Scientist: The surface our binder covers on this cAMP-binding protein from Cyanophyceae is a largely hydrophobic helix face, bordered by loops and strands.

The target sequence is: MYSTNRPVNSSFSQNPNNTSSSSLPQRLFTRREVIPPRNDVLWRIERGAVRTLTWSEDGAFITLGYWGPGDLVGYPLSRVKPYQIECLTSVEVSVLPPQMWHQDVEALVSHIQQSEELLSIVHRKPISLRLWQFLVWLSEKFGREVEQGKLIDLNVTHQEMAEVLNTTRVTVTRLLQQFEDEQALVRHKRRIIIRLPNKDGRK

The starting minibinder, of 79 residues, is: DDDDDDDDDARRFFRAFVRNSSSRARRFRRFLRENLDDVRRLARGGGNEEAAELLIEMIQFFGEEMVSYMLDEDDDDDD

This is the structural model for those sequences.
Amino acid sequence: MYSTNRPVNSSFSQNPNNTSSSSLPQRLFTRREVIPPRNDVLWRIERGAVRTLTWSEDGAFITLGYWGPGDLVGYPLSRVKPYQIECLTSVEVSVLPPQMWHQDVEALVSHIQQSEELLSIVHRKPISLRLWQFLVWLSEKFGREVEQGKLIDLNVTHQEMAEVLNTTRVTVTRLLQQFEDEQALVRHKRRIIIRLPNKDGRK
Amino acid sequence: DDDDDDDDDARRFFRAFVRNSSSRARRFRRFLRENLDDVRRLARGGGNEEAAELLIEMIQFFGEEMVSYMLDEDDDDDD
């Protein structure tokens, strides 16, 4: 009874205002939409979350990153082809033409730091450590404090986790259950809460 | 004989390092950490466009490294 799978209008009539703006142009996207592949702009995420991905010739997806408010994404940031920006939530972005790219040097630095962090995580040898560190990383980037710990405020499927971690969905599902059995995380309303470390340090 | 100004060599060295990207990500991460302040200083000193270009090349490099790593796992155990 809550299945309203019919979007109202692809144009999303709340076009913010190309006439009143002294700021960057803005665009709105819905969950699972692909942001257009423009060679001549960067997109700054103002609200929501996206992932960037590519795929090999055999169709295996490779996740390049997860991006949220303040982050930059776009075709000019990649020499990898294909390159796709998929919205994980509803998303609002600003459009940055090339003459504006140098105005946000710290966002470019942040992009590198986050890419380095993710690359480091996917190099971890034991897959259980790899998954755990990825969950912690998601909680730092997309999390909020709740009473039981840190809620990852992003819905990432087991298959999507498998794709970024270079493992199988079955392995991810098994390891998540193990973490929950060990009380390292709990699940609430389809979300993961990373439990905060106890102050006695026994982990 | 041609004098390469060595004052801001981190920019040139990084571009050469990126182009020879067979290096391991660990060496690249170390170089990045040691030189991020230099890139920020370049940006504050009026070199914003140069800093942005360098950073974009670094971002492109990380994308290629991720793909290379994810496709080239056959020789390692995944213990």

Colleague: The binder's second helix makes most of the contacts, with support from the first. All structures and binding effects here are computed estimates, untested by experiment. We compare each design with the reference, the best so far, beginning with the starting sequence.

Scientist: Is it true, as a labmate thinks, that Ala52Gly + Ile56Val + Asp76Ala binds more poorly than the reference?

Colleague: Yes, predicted binding is far worse. Gly52 only grazes the target's His102, where alanine rests against it, and Val56 loses isoleucine's contact with target Trp101. Binder residues 48 and 49 also leave His102, while position 76 has no steady contact either way. Smaller side chains and glycine's flexibility probably loosen this end of the helix.

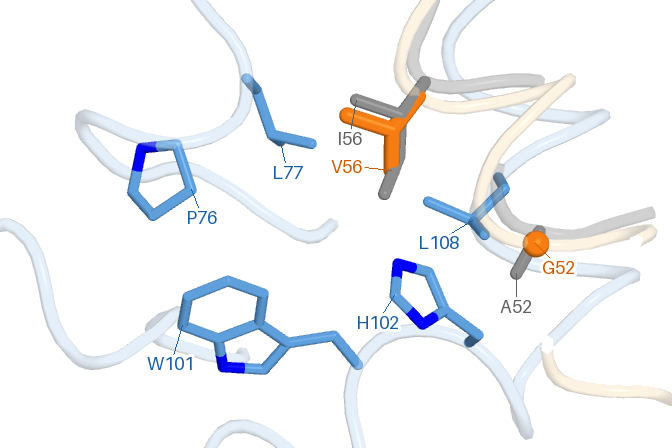
Ile56Val and Ala52Gly near target Leu77, Trp101 and His102, with old side chains gray, new ones orange and target residues blue. Dashes in these pictures mark polar contacts in a single prediction; only those that persist from model to model count as bonds in the text.

Scientist: Give me a call on Arg29Glu + Gly63His + Tyr69Val: keep, cut, or indifferent?

Colleague: Indifferent; predicted binding is flat, and a tie leaves the reference unchanged. His63 gains hydrogen bonds to the target's Ser78 and Leu77 backbone, and Val69, like tyrosine, meets target His123. But Glu29 brings a like charge near target Glu116, and binder Glu64 loses its salt bridge to target Arg79. Gains and losses may cancel.

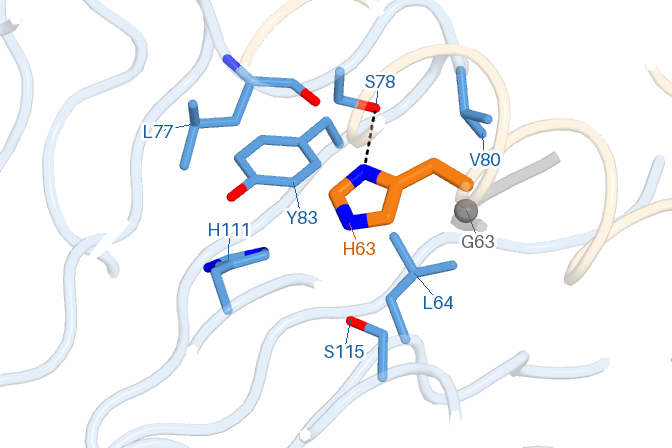
Gly63His beside target Leu64, Leu77, Ser78 and Val80.

Scientist: With Gln60Glu + Glu64Arg, is binding tightened or loosened?

Colleague: Loosened, by the look of the prediction. The salt bridge to target Arg79 moves from binder position 64 to 60, and glutamine's hydrogen bond to the target's Pro76 backbone disappears. Glutamate cannot donate that bond, and Arg64 now lies against another arginine. Either could contribute.

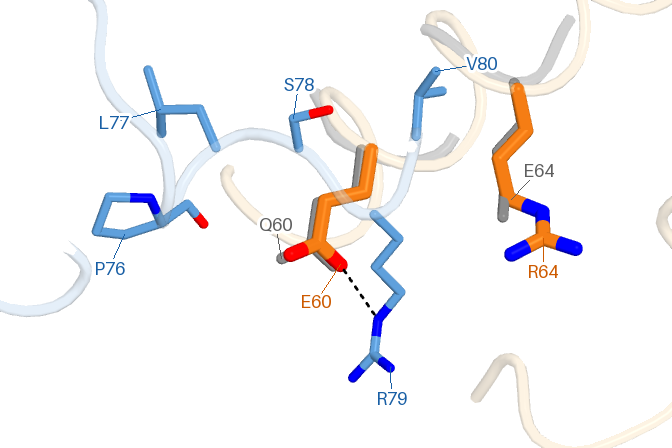
Gln60Glu and Glu64Arg along the target stretch from Pro76 to Val80.

Scientist: Does Arg29Asn + Asn48His + Ile59Tyr bind more poorly than the reference, or not?

Colleague: It does, by a wide predicted margin, and the binder cannot be placed reliably. In the reference, position 29 has no steady contact, Asn48 touches target His102, and Ile59 nestles among target Leu77, Leu108, His111 and Ile112. Tyrosine may be too bulky for that pocket, although its effect isn't isolated.

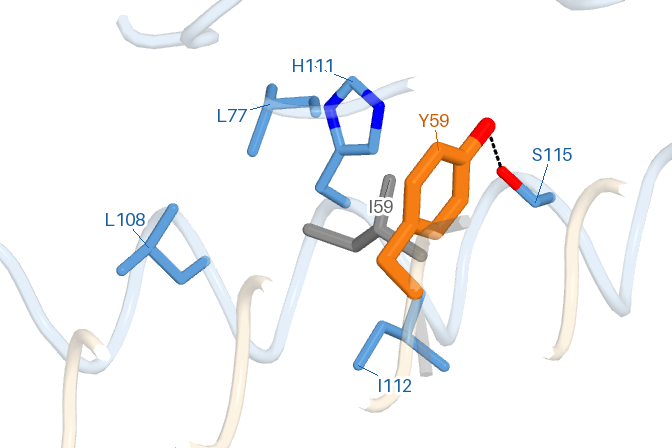
Ile59Tyr with target Leu77, Leu108, His111 and Ile112.

Scientist: Keep, cut, or indifferent on Arg33Phe + Asn48Pro?

Colleague: Indifferent; modelled binding is about level. Phe33 reaches target Gln113, where arginine has no lasting contact, and Pro48 preserves the contact with target His102. Proline is probably tolerated because it sits near the beginning of the binder's second helix.

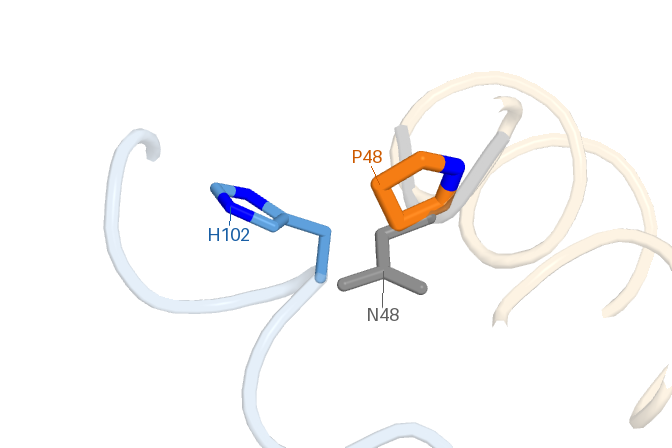
Asn48Pro next to target His102.

Scientist: Does Leu55Tyr + Phe61Val + Leu71Met tighten binding or loosen it?

Colleague: It loosens it, the prediction suggests. Tyr55 keeps leucine's target partners, Leu108, Val109 and Ile112, and adds Val105. Met71 adds target Ser56 to Ile62, and Val61 newly brushes target Arg79. These extra contacts don't explain the decline; perhaps a large, polar-tipped ring suits the aliphatic patch less well than leucine.

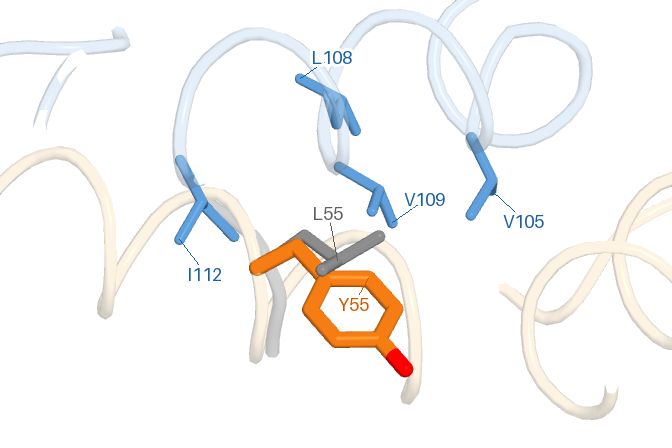
Leu55Tyr against target Val105, Leu108, Val109 and Ile112.

Scientist: My labmate expects poorer binding from Gln60Lys + Glu64Leu + Asp77Thr. Your opinion?

Colleague: No, predicted binding is comparable. Lys60 gives up the hydrogen bond to target Pro76, and Leu64 exchanges a salt bridge for packing against target Arg79 and Val80. Thr77 loses a faint contact with target Lys125. Neither polar bond seems indispensable, though leucine's packing may compensate.

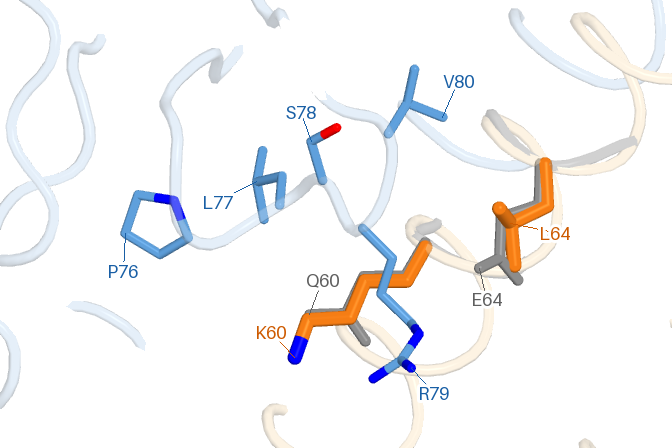
Gln60Lys and Glu64Leu near target Pro76, Ser78, Arg79 and Val80.

Scientist: What is your call on Ser23Thr + Arg29Gln + Met70Phe?

Colleague: Indifferent; computed binding hardly moves. Phe70 covers the same target residues as methionine, Ile62 and Asn166, so there appears to be room for a ring. Gln29 picks up target Glu116, and binder position 23 still has no steady partner.

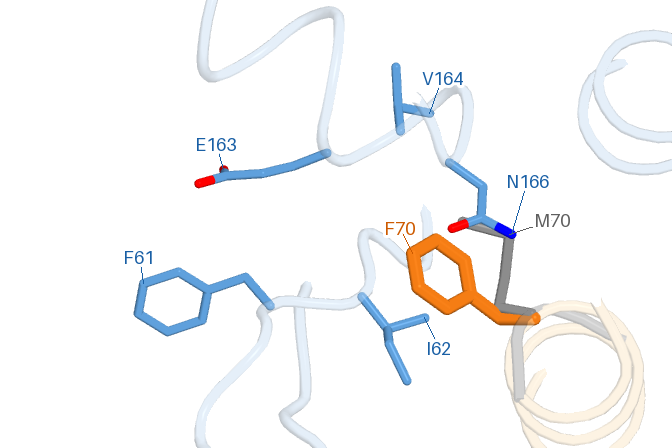
Met70Phe beside target Ile62 and Asn166.

Scientist: Tighter or looser with Ile56Gln + Phe62Tyr + Met66Glu?

Colleague: Much looser in the prediction, with no trustworthy arrangement of the complex. The reference sets Ile56 against target Leu77, Trp101 and Leu108, Phe62 along the target helix from Ile112 to Leu119, and Met66 against target Leu118, Leu119 and Val122. All three edits add polarity, and shedding water to bury such groups is probably costly here.

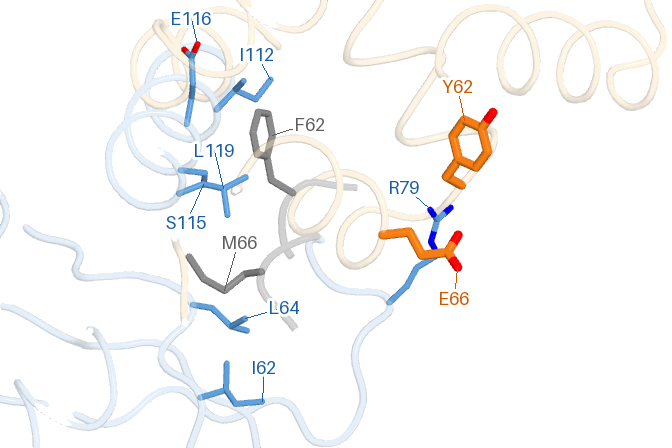
Met66Glu and Phe62Tyr, laid onto the earlier design's pose, near target Leu64, Ile112 and Leu119.

Scientist: Would you agree with my labmate that Arg40Tyr + Glu49Ile weakens binding?

Colleague: No, expected binding is comparable. Tyr40 trades arginine's salt bridge with target Glu106 for contact with target Val109, while Ile49 touches target His102 as glutamate does. This edge appears to accept either charged or hydrophobic side chains.

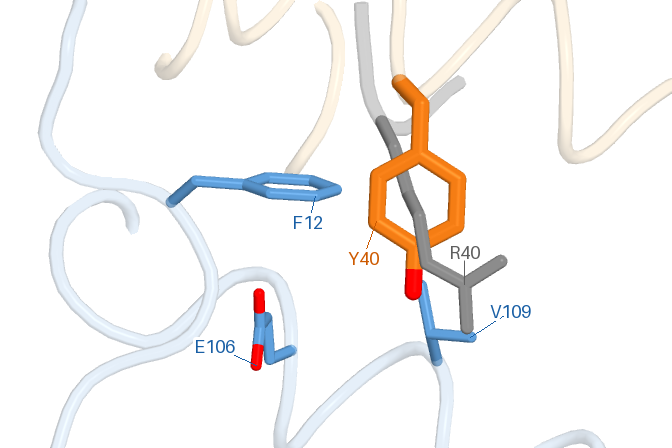
Arg40Tyr near target Glu106 and Val109, with the old binder laid onto the new pose.

Scientist: Your call on Met66His + Met70Ile + Asp74Arg: keep, cut, or indifferent?

Colleague: Keep; predicted binding improves, and this becomes the reference. Unlike the unengaged aspartate, Arg74 hydrogen-bonds to the target's Asn166 and Phe61 backbone. His66 retains target Leu119 and exchanges Leu118 and Val122 for Leu64, while Ile70 keeps methionine's partners. Binder Glu73 also gains a salt bridge to target Lys125. The new polar bonds plausibly secure this end of the helix, but no edit earns sole credit.

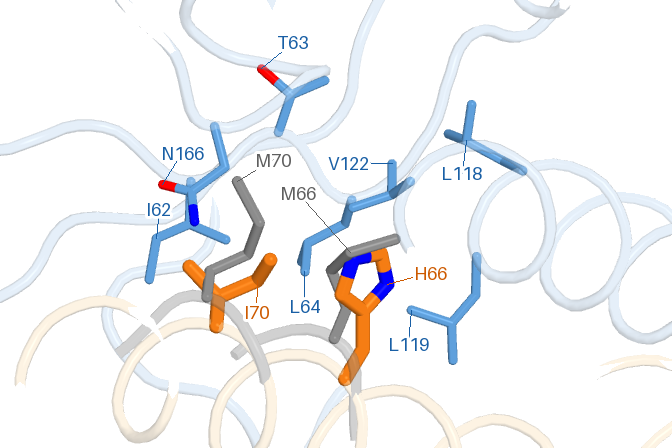
Met66His and Met70Ile among target Ile62, Leu64, Leu119 and Asn166.

Scientist: With Phe62Leu + Asp75Arg, is binding tightened or loosened?

Colleague: Seemingly neither, as modelled. Leu62 meets target Ile112 and Ser115, whereas phenylalanine in the new reference meets Ser115, Glu116 and Leu119. Binder position 75 has no steady contact with either charge. The aromatic ring looks dispensable, but the reference stands.

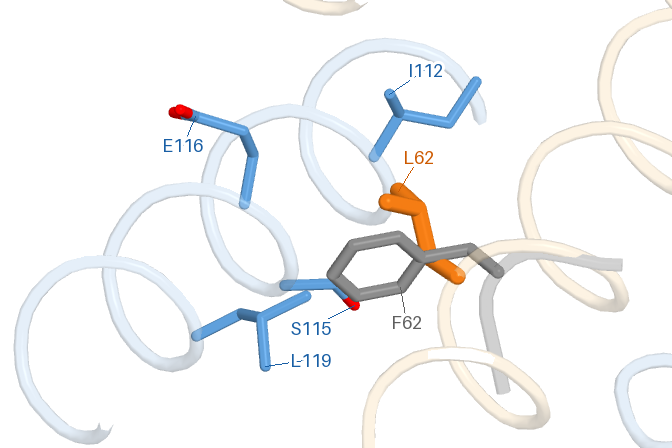
Phe62Leu facing target Ile112, Ser115, Glu116 and Leu119.

Scientist: Is Phe62Ala + Val67Ile a poorer binder than the reference, or not?

Colleague: No, it is predicted to be comparable. Ala62 retains only a glancing contact with target Ser115, while Ile67 extends beyond target Val80 to Thr54, Ile62 and Leu64. Added packing on the target's strands may offset what is lost on its helix.

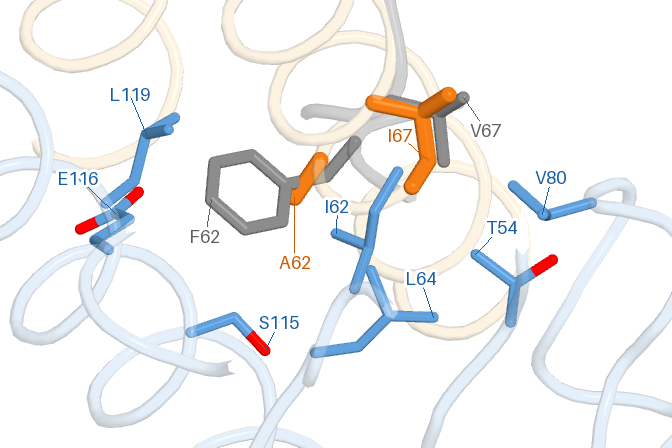
Val67Ile and Phe62Ala with target Thr54, Ile62, Leu64, Val80 and Ser115.

Scientist: How would you call Ala43Val + Arg74Tyr?

Colleague: Cut; predicted binding worsens sharply, and the binder's placement becomes uncertain. Tyrosine may fail to reproduce arginine's hydrogen bonds to target Phe61 and Asn166. Equally, valine may crowd the spot where binder Ala43 meets target Val105. This design cannot separate the two.

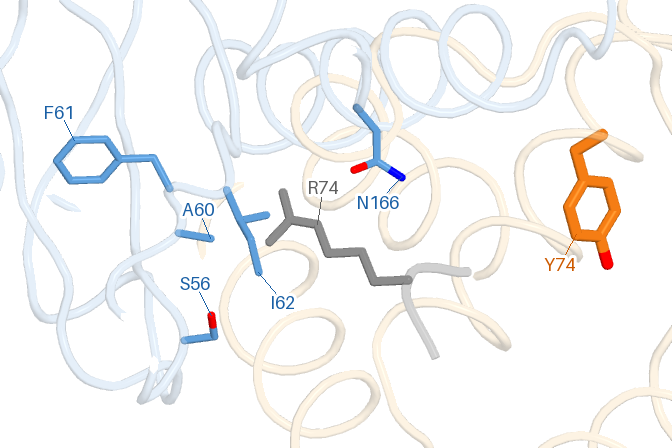
Arg74Tyr, laid onto the earlier design's pose, near target Phe61 and Asn166.

Scientist: Does Ala25Leu + Ala52Val + Phe62Leu tighten or loosen binding?

Colleague: It tightens it, going by the prediction, so all three edits enter the reference. Leu25 reaches target Leu119, where alanine only skims the helix. Val52 stays on target His102, and Leu62 swaps target Leu119 for Ile112. Binder Arg44 also gains a salt bridge to target Glu106. Since the earlier design with Phe62Leu is neutral, the enlarged side chains at 25 and 52 may matter more, or the edits may cooperate.

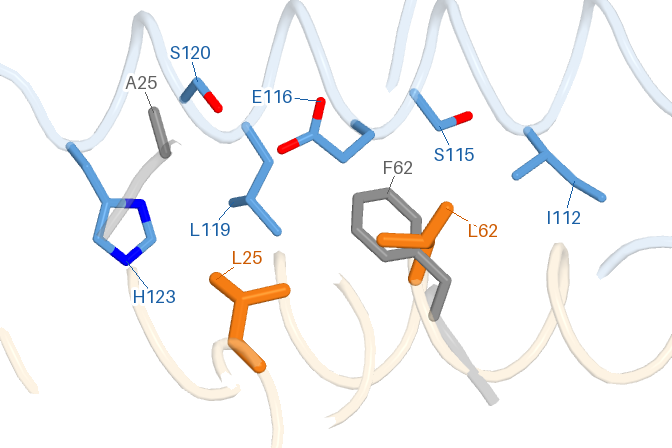
Phe62Leu and Ala25Leu along target Ile112, Ser115, Glu116 and Leu119.

Scientist: My labmate thinks Glu57Arg + Glu64Pro + Ile70Leu binds more poorly. Is that so?

Colleague: Yes, far more poorly in the prediction, and the binder shifts. Arg57 loses a light touch on target Arg79, while Pro64 keeps that partner and adds target Val80. Leu70 retains target Ile62, adds Val122 and makes a backbone hydrogen bond to Asn166, but binder Arg44 loses its salt bridge. Proline in mid-helix, unlike at position 48, could distort the binder's main contact surface.

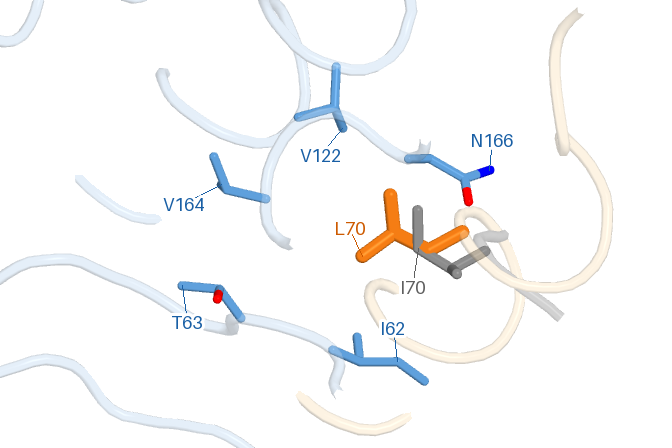
Ile70Leu near target Ile62, Val122 and Asn166.

Scientist: Keep, cut, or indifferent for Leu36Tyr + Ile59Leu + Gln60Tyr?

Colleague: Cut; computed binding worsens. Tyr36 gains a hydrogen bond to target Gln113 but leaves Val109. Leu59 loses isoleucine's contact with target Leu108. Tyr60 still bonds to the target's Pro76 backbone, but loses the hydrogen bond to Arg79. The pocket around binder position 59 may prefer isoleucine's shape, though the other edits could be responsible.

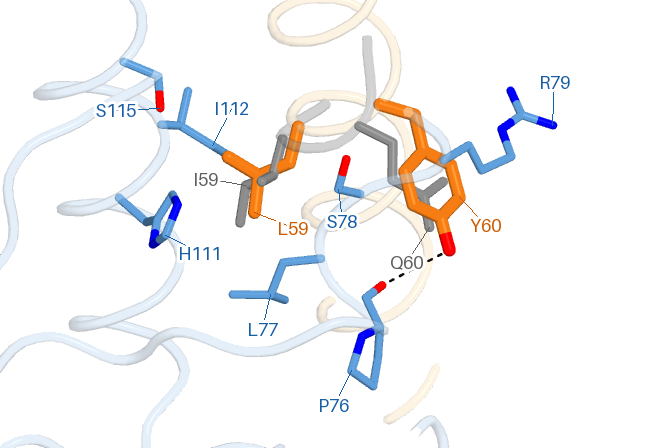
Gln60Tyr and Ile59Leu beside target Pro76, Leu77, Arg79 and Ile112.

Scientist: With Phe28Ile + Glu34Arg, is binding tightened or loosened?

Colleague: Tightened, as modelled, and both edits carry forward. Their own contacts hardly explain it: position 28 goes from grazing target Ile112 to grazing Leu119, and 34 has no steady partner. Elsewhere, binder Leu25 gains target Ser120 and His123, and binder Leu32 gains target Glu116, while binder Leu36 and Arg40 lose interactions. The first helix may be settling differently.

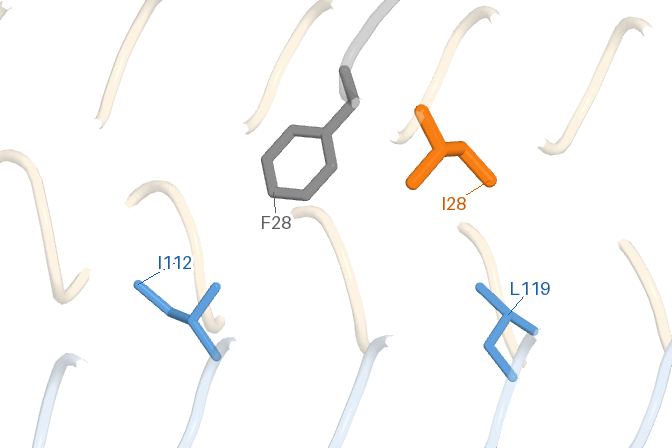
Phe28Ile near target Ile112 and Leu119.

Scientist: Which design is best overall?

Colleague: This last one, which has a confidently modelled interface and is predicted to bind far better than the start. It carries Ala25Leu + Phe28Ile + Glu34Arg + Ala52Val + Phe62Leu + Met66His + Met70Ile + Asp74Arg.

Its sequence is: DDDDDDDDDARRFFRAFVRNSSSRLRRIRRFLRRNLDDVRRLARGGGNEEAVELLIEMIQFLGEEHVSYILDERDDDDD

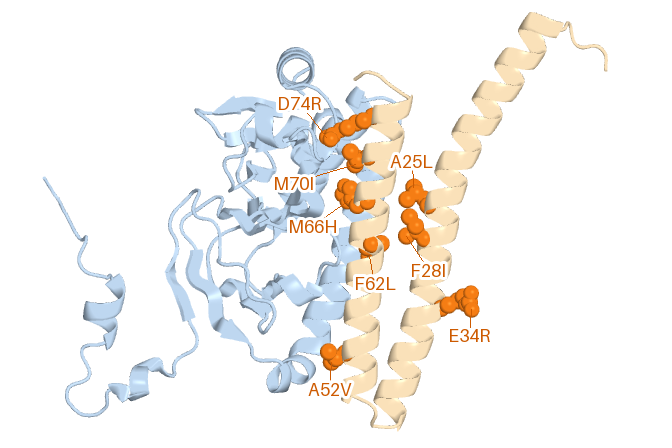
The whole final complex, with the target pale blue, the binder pale orange and side chains that differ from the start as orange spheres.

Scientist: So what does this target want from a binder?

Colleague: The predictions favor an aliphatic core on an unbroken helix: binder Val52, Leu55, Ile56 and Ile59 covering the target patch around Leu77, Trp101, Leu108 and Ile112. Further along, they favor hydrophobic side chains at binder positions 67, 70 and 71, against target Val80 and Ile62, with binder Leu25 and Leu32 supporting from the first helix.

Polar groups fit where they find partners. In the final model, binder His66 and Arg74 bond to the backbone of a target strand, binder Glu73 pairs with target Lys125, and binder Gln60 and Glu64 engage target Arg79. Binder positions 40, 49 and 62 appear more forgiving.

Because the edits come in groups, the cautions are inferences. The predictions disfavor shrinking binder positions 52 and 56 together, tyrosine at 55 or 59, glutamine at 56 alongside glutamate at 66, replacing Arg74 while enlarging Ala43, and proline in the middle of the binding helix.